A helical minibinder against a bacterial DUF2442 protein

The starting design is a 78-residue minibinder that lays its second and third helices, plus a C-terminal loop, against a bacterial DUF2442 domain-containing protein. All structures and binding effects here are computed predictions, not experimental measurements.

Target sequence: MGNELKKYFANPRKIKEVKPLENYILLITFDNGEKRKYSMKNELKGVFNILKDEEKFCSVFINEVGNVAWNIDDNIDSSVHWGNQIDLCKDMLYMESVPVSL

Starting binder: HLSLEERVDRAVERVFEKYPNESPKEIYERAHRAVVNLYEAAVLEGEISEREFIQLLRNLNSTLRRFFRVRFPRLFPQ

The predicted pose of the binder on its target:
């Protein structure tokens, strides 16, 4: 476990692609081709409560710091209103996601 | 003997001081990396547990926004 952390920190993965799946699952492809699934099912509270709306959940994207993100109000420019965007840290997502089996 | 929280505060302030002319986005990217590096060192050295590390990462945006609200208040209008 400690050795895996050291290996990851020597070459942290970048998210190449994120796809919303059914049941609030994110399918995440990393820059080394690795695919992982992350369930938001237990995360739909607090600032993430808006993602209970499946249309909003499906609007997921990769933001400018490489995190998985959503805009709260699509009519507000998040680049100048930073409170309008919520995100999930890419390193947390790698560590908490489950590899897609072969 | 600075706490991890104090070291984070100083690291973010140092980024603000070193890069005063970069865009807020560029400064955020630098601060994000600096704080993640501090959390990484803390977990690798045993100062915090792996669970604490993950929780700190979950809160990273909120932590950084606290500093950015002070430094760039126009990005957080009322």
């Amino acid at each position: 476990m400690g050795n895996e952390l050291k290996k990851y920190f020597a070459n942290p993965r970048k998210i190449k692609e994120v796809k919303p799946l059914e049941n609030y699952i994110l399918l995440i492809t990393f820059d080394n081709g690795e695919k992982r699934k992350y369930s938001m099912k237990n995360e739909l509270k607090g600032v993430f409560n808006i993602l209970k709306d499946e249309e909003k959940f499906c609007s997921v994207f990769i933001n400018e710091v490489g995190n998985v993100a959503w805009n709260i109000d699509d009519n507000i420019d998040s680049s100048v209103h930073w409170g309008n965007q919520i995100d999930l840290c890419k390193d947390m997502l790698y560590m908490e996601s489950v590899p897609v089996s072969l | 003997h600075l706490s991890l929280e104090e070291r984070v505060d100083r690291a973010v302030e140092r980024v603000f001081e070193k890069y005063p002319n970069e865009s807020p986005k560029e400064i955020y990217e630098r601060a994000h990396r600096a704080v993640v590096n501090l959390y990484e060192a803390a977990v690798l050295e045993g100062e915090i547990s792996e669970r604490e590390f993950i929780q700190l990462l979950r809160n990273l945006n909120s932590t950084l926004r606290r500093f950015f609200r002070v430094r760039f208040p126009r990005l957080f209008p009322q």

At one end of the interface, binder E40, V43, L44, E50 and F53 gather around the target's N-terminal segment, including L5 and F9. In the middle, binder I54 and L57 cover a target helix bearing M92 and M95, while binder R58 reaches target Y38, E43 and E96. At the other end, binder P24, Y28, R65, F68, L75 and F76 surround target W82. Each round makes substitutions in the best binder so far, called the parent, and is judged against it.

Round 1 makes K25S, and predicted affinity is essentially unchanged. The lysine in helix 2 rests against target E64, and serine keeps that contact while adding a hydrogen bond. Polar contacts also appear with target N67 and D87, without a net benefit. The long side chain seems dispensable, but the starting design remains the parent.

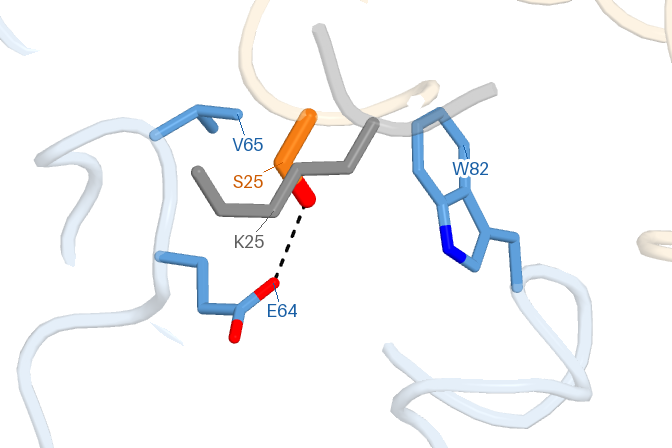
K25S near target E64, V65 and W82, with the old side chain in gray, the new one in orange and target residues in blue. Throughout, dashed lines are the polar contacts of just the one model drawn; the text follows the consensus of the predictions, so the two can differ.

Round 2 tries H32K, which comes out behind in the prediction. The histidine in helix 2 only grazes target N67 and K90, whereas lysine forms a salt bridge with target D87. Meanwhile, binder K25 and Y28 lose their packing against target E64 and V65, respectively. The new charge pair may not repay that rearrangement and the cost of removing water from the charges.

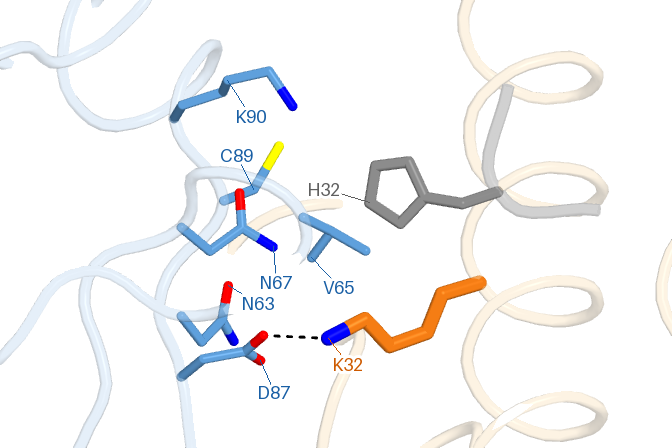
H32K with target N67, D87 and K90 nearby.

Round 3 combines Y28E and R58M, and predicted affinity decreases. At position 28, glutamate still touches target W82 but gives up the tyrosine's contact with target V65. In helix 3, R58 donates a hydrogen bond to target Y38 and forms salt bridges with target E43 and E96. Methionine packs against target F48, L88 and M92 but replaces none of those polar interactions. Either substitution could be responsible, and neither is kept.

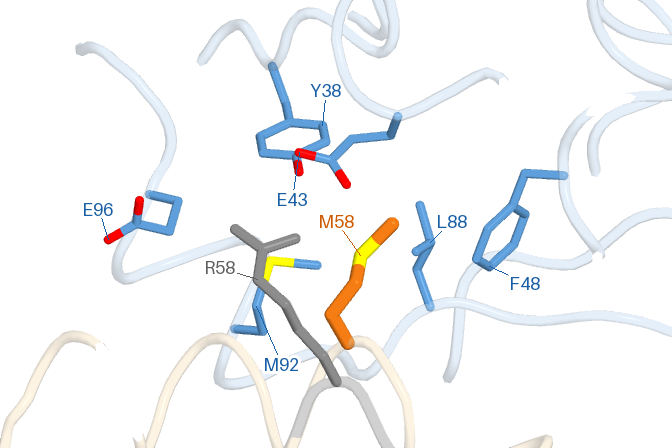
R58M among target Y38, E43, F48, L88, M92 and E96.

In round 4, R65A with F76M comes out behind in the prediction. The arginine in helix 3 hydrogen bonds to the backbone of target W82 and Q85, while alanine makes no lasting contact. In the binder's loop, position 76 shifts from target W82 to G83, and binder P24 and P77 also lose contacts. A looser enclosure of the tryptophan is a plausible cause.

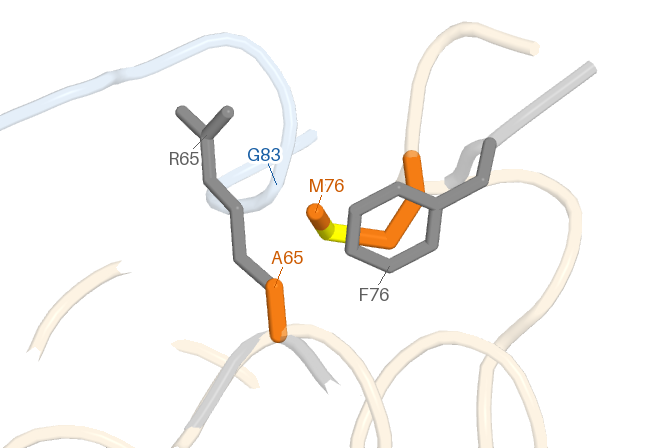
F76M and R65A with target G83, the old binder overlaid on the new pose.

Round 5 introduces R65P, and predicted affinity decreases sharply. The complex is too uncertain for its contacts to be interpreted. Proline cannot offer arginine's hydrogen bonds to the target backbone, and it lacks the amide hydrogen that a helix normally uses, so it may distort helix 3 at this particular spot.

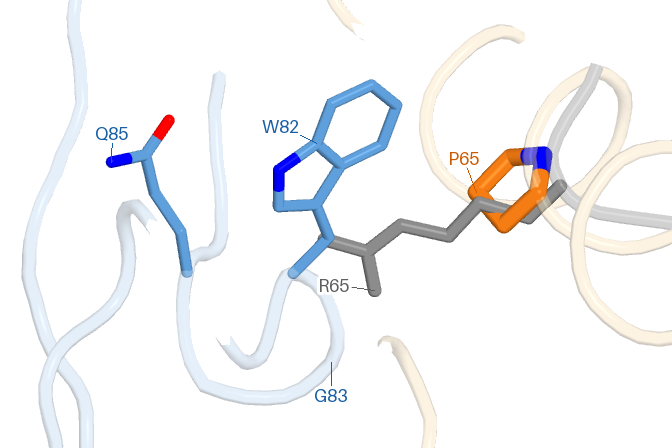
R65P shown with target W82, G83 and Q85.

Round 6 pairs L44Q with I54Y, and the design comes out behind in the prediction. Position 44 trades leucine's packing against target K6 and F9 for a contact with target M1. At position 54, isoleucine touches target M95 and E96, but tyrosine keeps only M95. Binder V43 also leaves target L5 and F9, although other residues pick up contacts there. The repacked surface presumably fits less well.

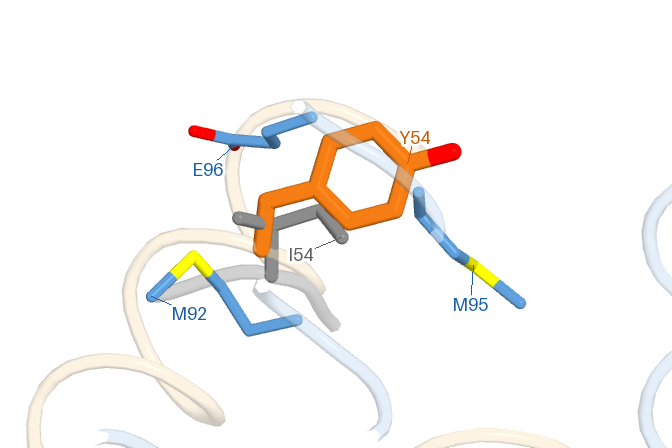
I54Y beside target M92, M95 and E96.

With E40M and R65N in round 7, predicted affinity holds about level. Methionine lies against target F9, as the glutamate does. Asparagine only brushes target W82 and loses the arginine's hydrogen bonds to the target backbone. Either those bonds are not essential or the more hydrophobic residue at 40 offsets their loss. The pair is not carried forward.

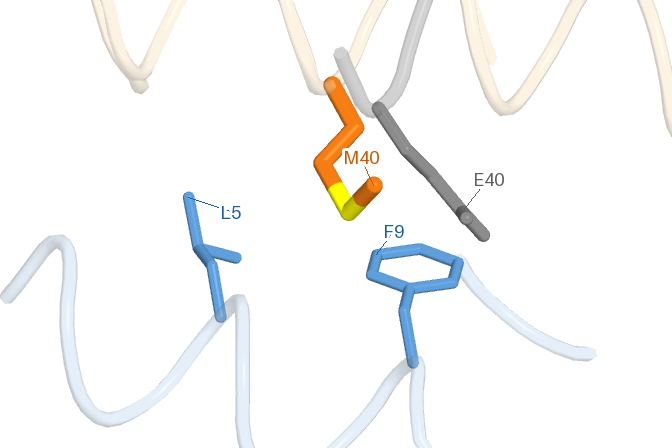
E40M next to target L5 and F9.

Round 8 makes E50D and I54H, and predicted affinity decreases. Both sit in helix 3. The shorter aspartate keeps target M1 but no longer reaches L5, while histidine gains a hydrogen bond to target E96 and loses M95. Contacts around target F9 shuffle too. Lost nonpolar packing may outweigh the hydrogen bonds gained here and elsewhere.

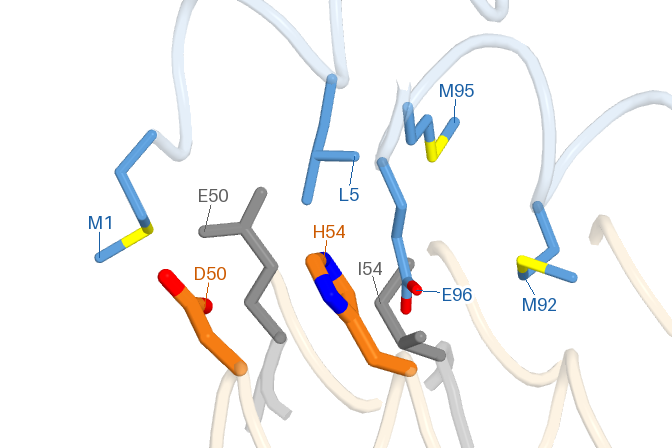
I54H and E50D with target M1, L5, M95 and E96.

Round 9 tests Y28F and L57R, which come out far behind in the prediction. No reliable binding arrangement emerges, so any explanation rests on the parent. There, binder L57 fits against target C89, D91 and M92, where a long, charged arginine may be hard to accommodate despite the nearby aspartate. Y28F removes only a hydroxyl from a ring touching target V65 and W82, but it could share the blame.

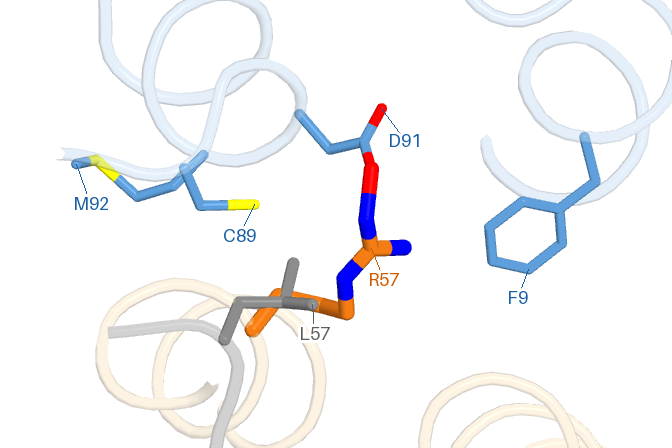
L57R shown with target F9, C89, D91 and M92.

In round 10, E50I and F53L come out roughly even with the parent in the prediction. Isoleucine retains target M1 and loses L5, while leucine preserves the phenylalanine's contacts with target F9 and M95. This suggests that position 53 can work with a hydrophobic side chain that is not aromatic. The parent stays as it is.

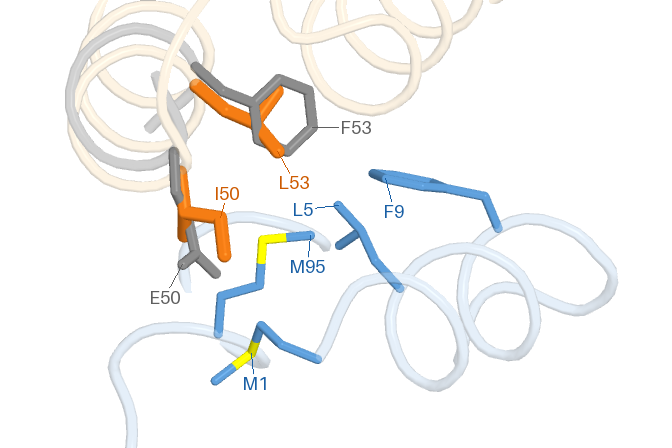
F53L and E50I near target M1, L5, F9 and M95.

Round 11 makes R58I alone, and predicted affinity decreases. Isoleucine still packs against target M92, but the hydrogen bond to target Y38 and the salt bridges to target E43 and E96 disappear. With no other contacts changing, this is good evidence that the acidic patch favors arginine's charge and reach. It also agrees with the round containing R58M.

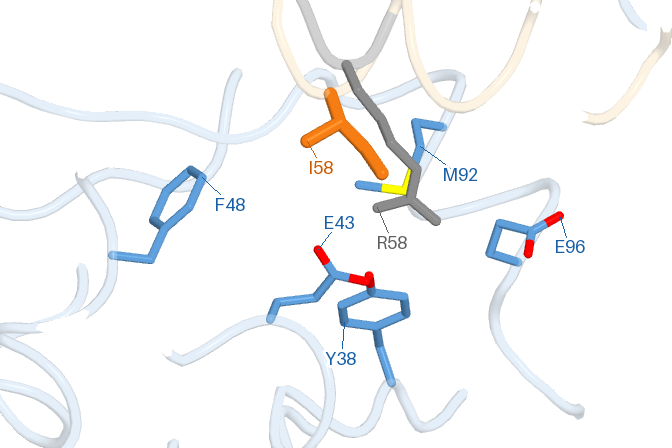
R58I among target Y38, E43, M92 and E96.

Round 12 combines E40L and R65K, and predicted affinity increases. Where glutamate touches only target F9, leucine covers both L5 and F9, and binder V36 and F53 gain contacts on that patch as V43 and L44 withdraw from target F9. Lysine preserves the hydrogen bonds to the backbone of target W82 and Q85. A better hydrophobic match with those bonds intact could explain the gain, though the two effects are not separated. This design becomes the parent.

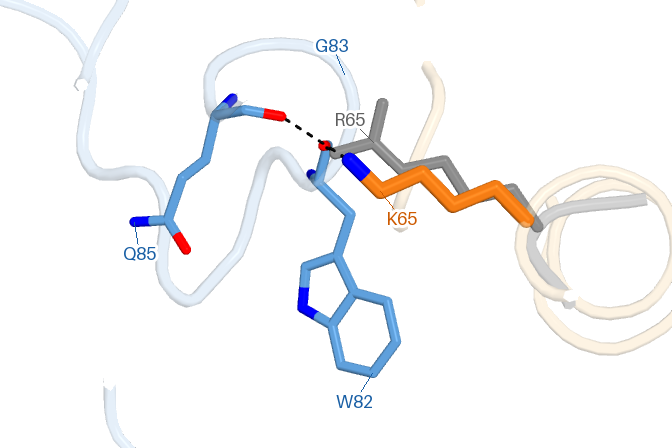
R65K alongside target W82, G83 and Q85.

Round 13 tries F68L, which comes out ahead in the prediction. Both side chains pack from helix 3 against target W82, so the direct contact does not explain the result. Elsewhere, binder Y28, H32 and E50 gain hydrogen bonds to target N67, D91 and the G2 backbone, respectively, while some packing is lost. The smaller leucine may let the binder settle differently, and it is carried forward.

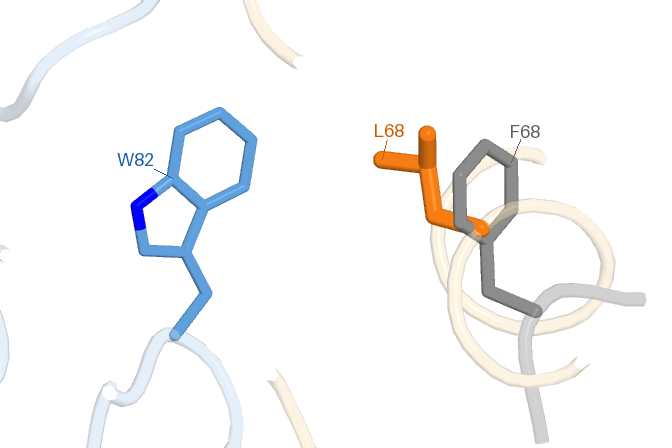
F68L beside target W82.

Round 14 introduces L44D and N61P, and predicted affinity increases. In this parent L44 touches only target G2, whereas aspartate forms a salt bridge with target K6. N61 hydrogen bonds to the backbone and side chain of target D87, and proline exchanges those bonds for packing against target C89. Proline within a helix is usually risky but appears tolerated here. The charge pair, the new packing or both may supply the gain, and both substitutions join the parent.

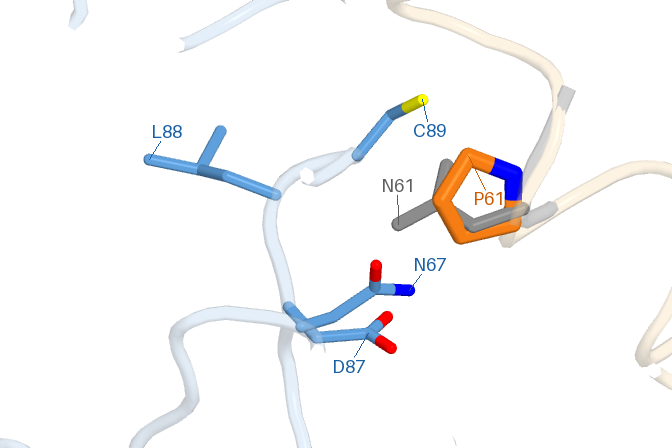
N61P with target N67, D87, L88 and C89.

In round 15, F53K and L75Y come out behind in the prediction. Phenylalanine sits among target L5, F9 and M95, while lysine only skims M95, and the salt bridge from binder D44 to target K6 is lost. In the loop, tyrosine keeps leucine's packing against target V80 and W82 but loses the backbone hydrogen bond to target G83. A charge facing a hydrophobic patch is a likely cost, and the loop change may add to it.

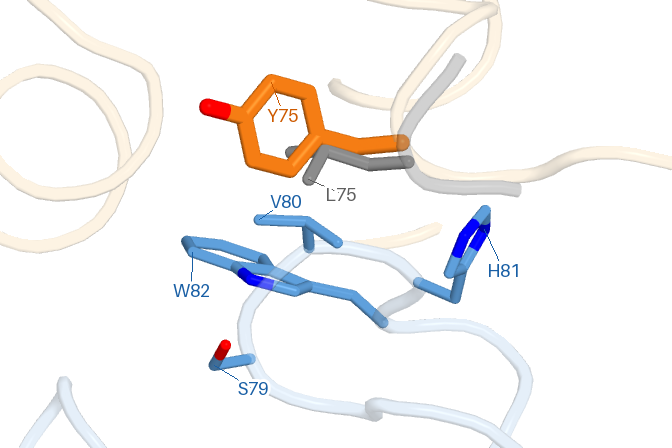
L75Y near target S79, V80, H81 and W82.

Round 16 makes P24A, leaving predicted affinity about the same. Alanine in helix 2 touches target W82 just as proline does, which suggests that a small nonpolar side chain is enough here. The parent keeps its proline.

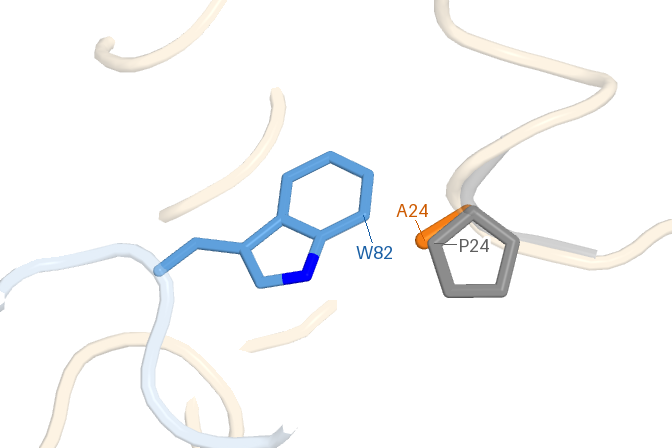
P24A next to target W82.

Round 17 pairs F53Y with L75F, and predicted affinity decreases. Tyrosine holds target L5 and F9 but loses M95, perhaps because its hydroxyl suits the patch poorly. Phenylalanine at 75 keeps contact with target V80 and W82 but, like tyrosine earlier, lacks the backbone bond to target G83. Aromatic bulk may displace the loop, although both such variants also alter position 53. Neither substitution is kept.

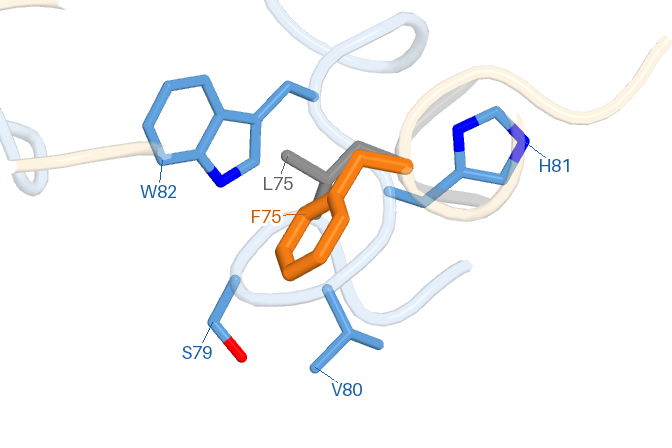
L75F near target S79, V80, H81 and W82.

The best design overall is the one from round 14, carrying E40L, L44D, N61P, R65K and F68L. It comes out far ahead of the start in the prediction, with a confidently modelled interface.

Final binder: HLSLEERVDRAVERVFEKYPNESPKEIYERAHRAVVNLYLAAVDEGEISEREFIQLLRNLPSTLKRFLRVRFPRLFPQ

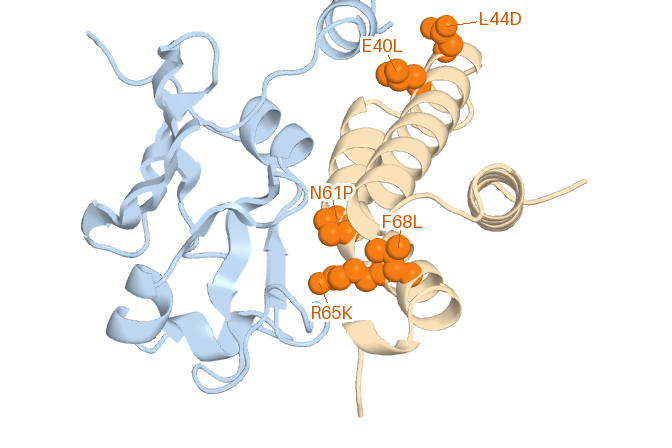
The whole final complex, with the target in pale blue, the binder in pale orange and side chains that differ from the start as orange spheres.

For this target, the predictions favor hydrophobic cover over its L5, F9 and M95, supplied by binder V36, L40, F53 and I54, with an acidic D44 nearby to meet target K6. In the middle, they favor binder L57 against target M92 and a long, positive R58 serving target Y38, E43 and E96. Binder P61 fits against target C89, while binder Y28 and H32 hydrogen bond to target N67 and D91. Around target W82, the preferred binder has a small residue at 24, leucines at 68 and 75, phenylalanine at 76, and a loop backbone paired with target W82 and G83. Binder K65 adds a hydrogen bond to the target Q85 backbone and a salt bridge to target D87.

The predictions argue against lysine at binder position 32, a nonpolar residue at 58 and proline at 65. Less certainly, because the evidence comes from paired substitutions, they disfavor arginine at 57, polar groups at 53 and aromatic rings at 54 or 75. An extra hydrogen bond or salt bridge does not by itself promise higher predicted affinity, so check what packing is given up to make it.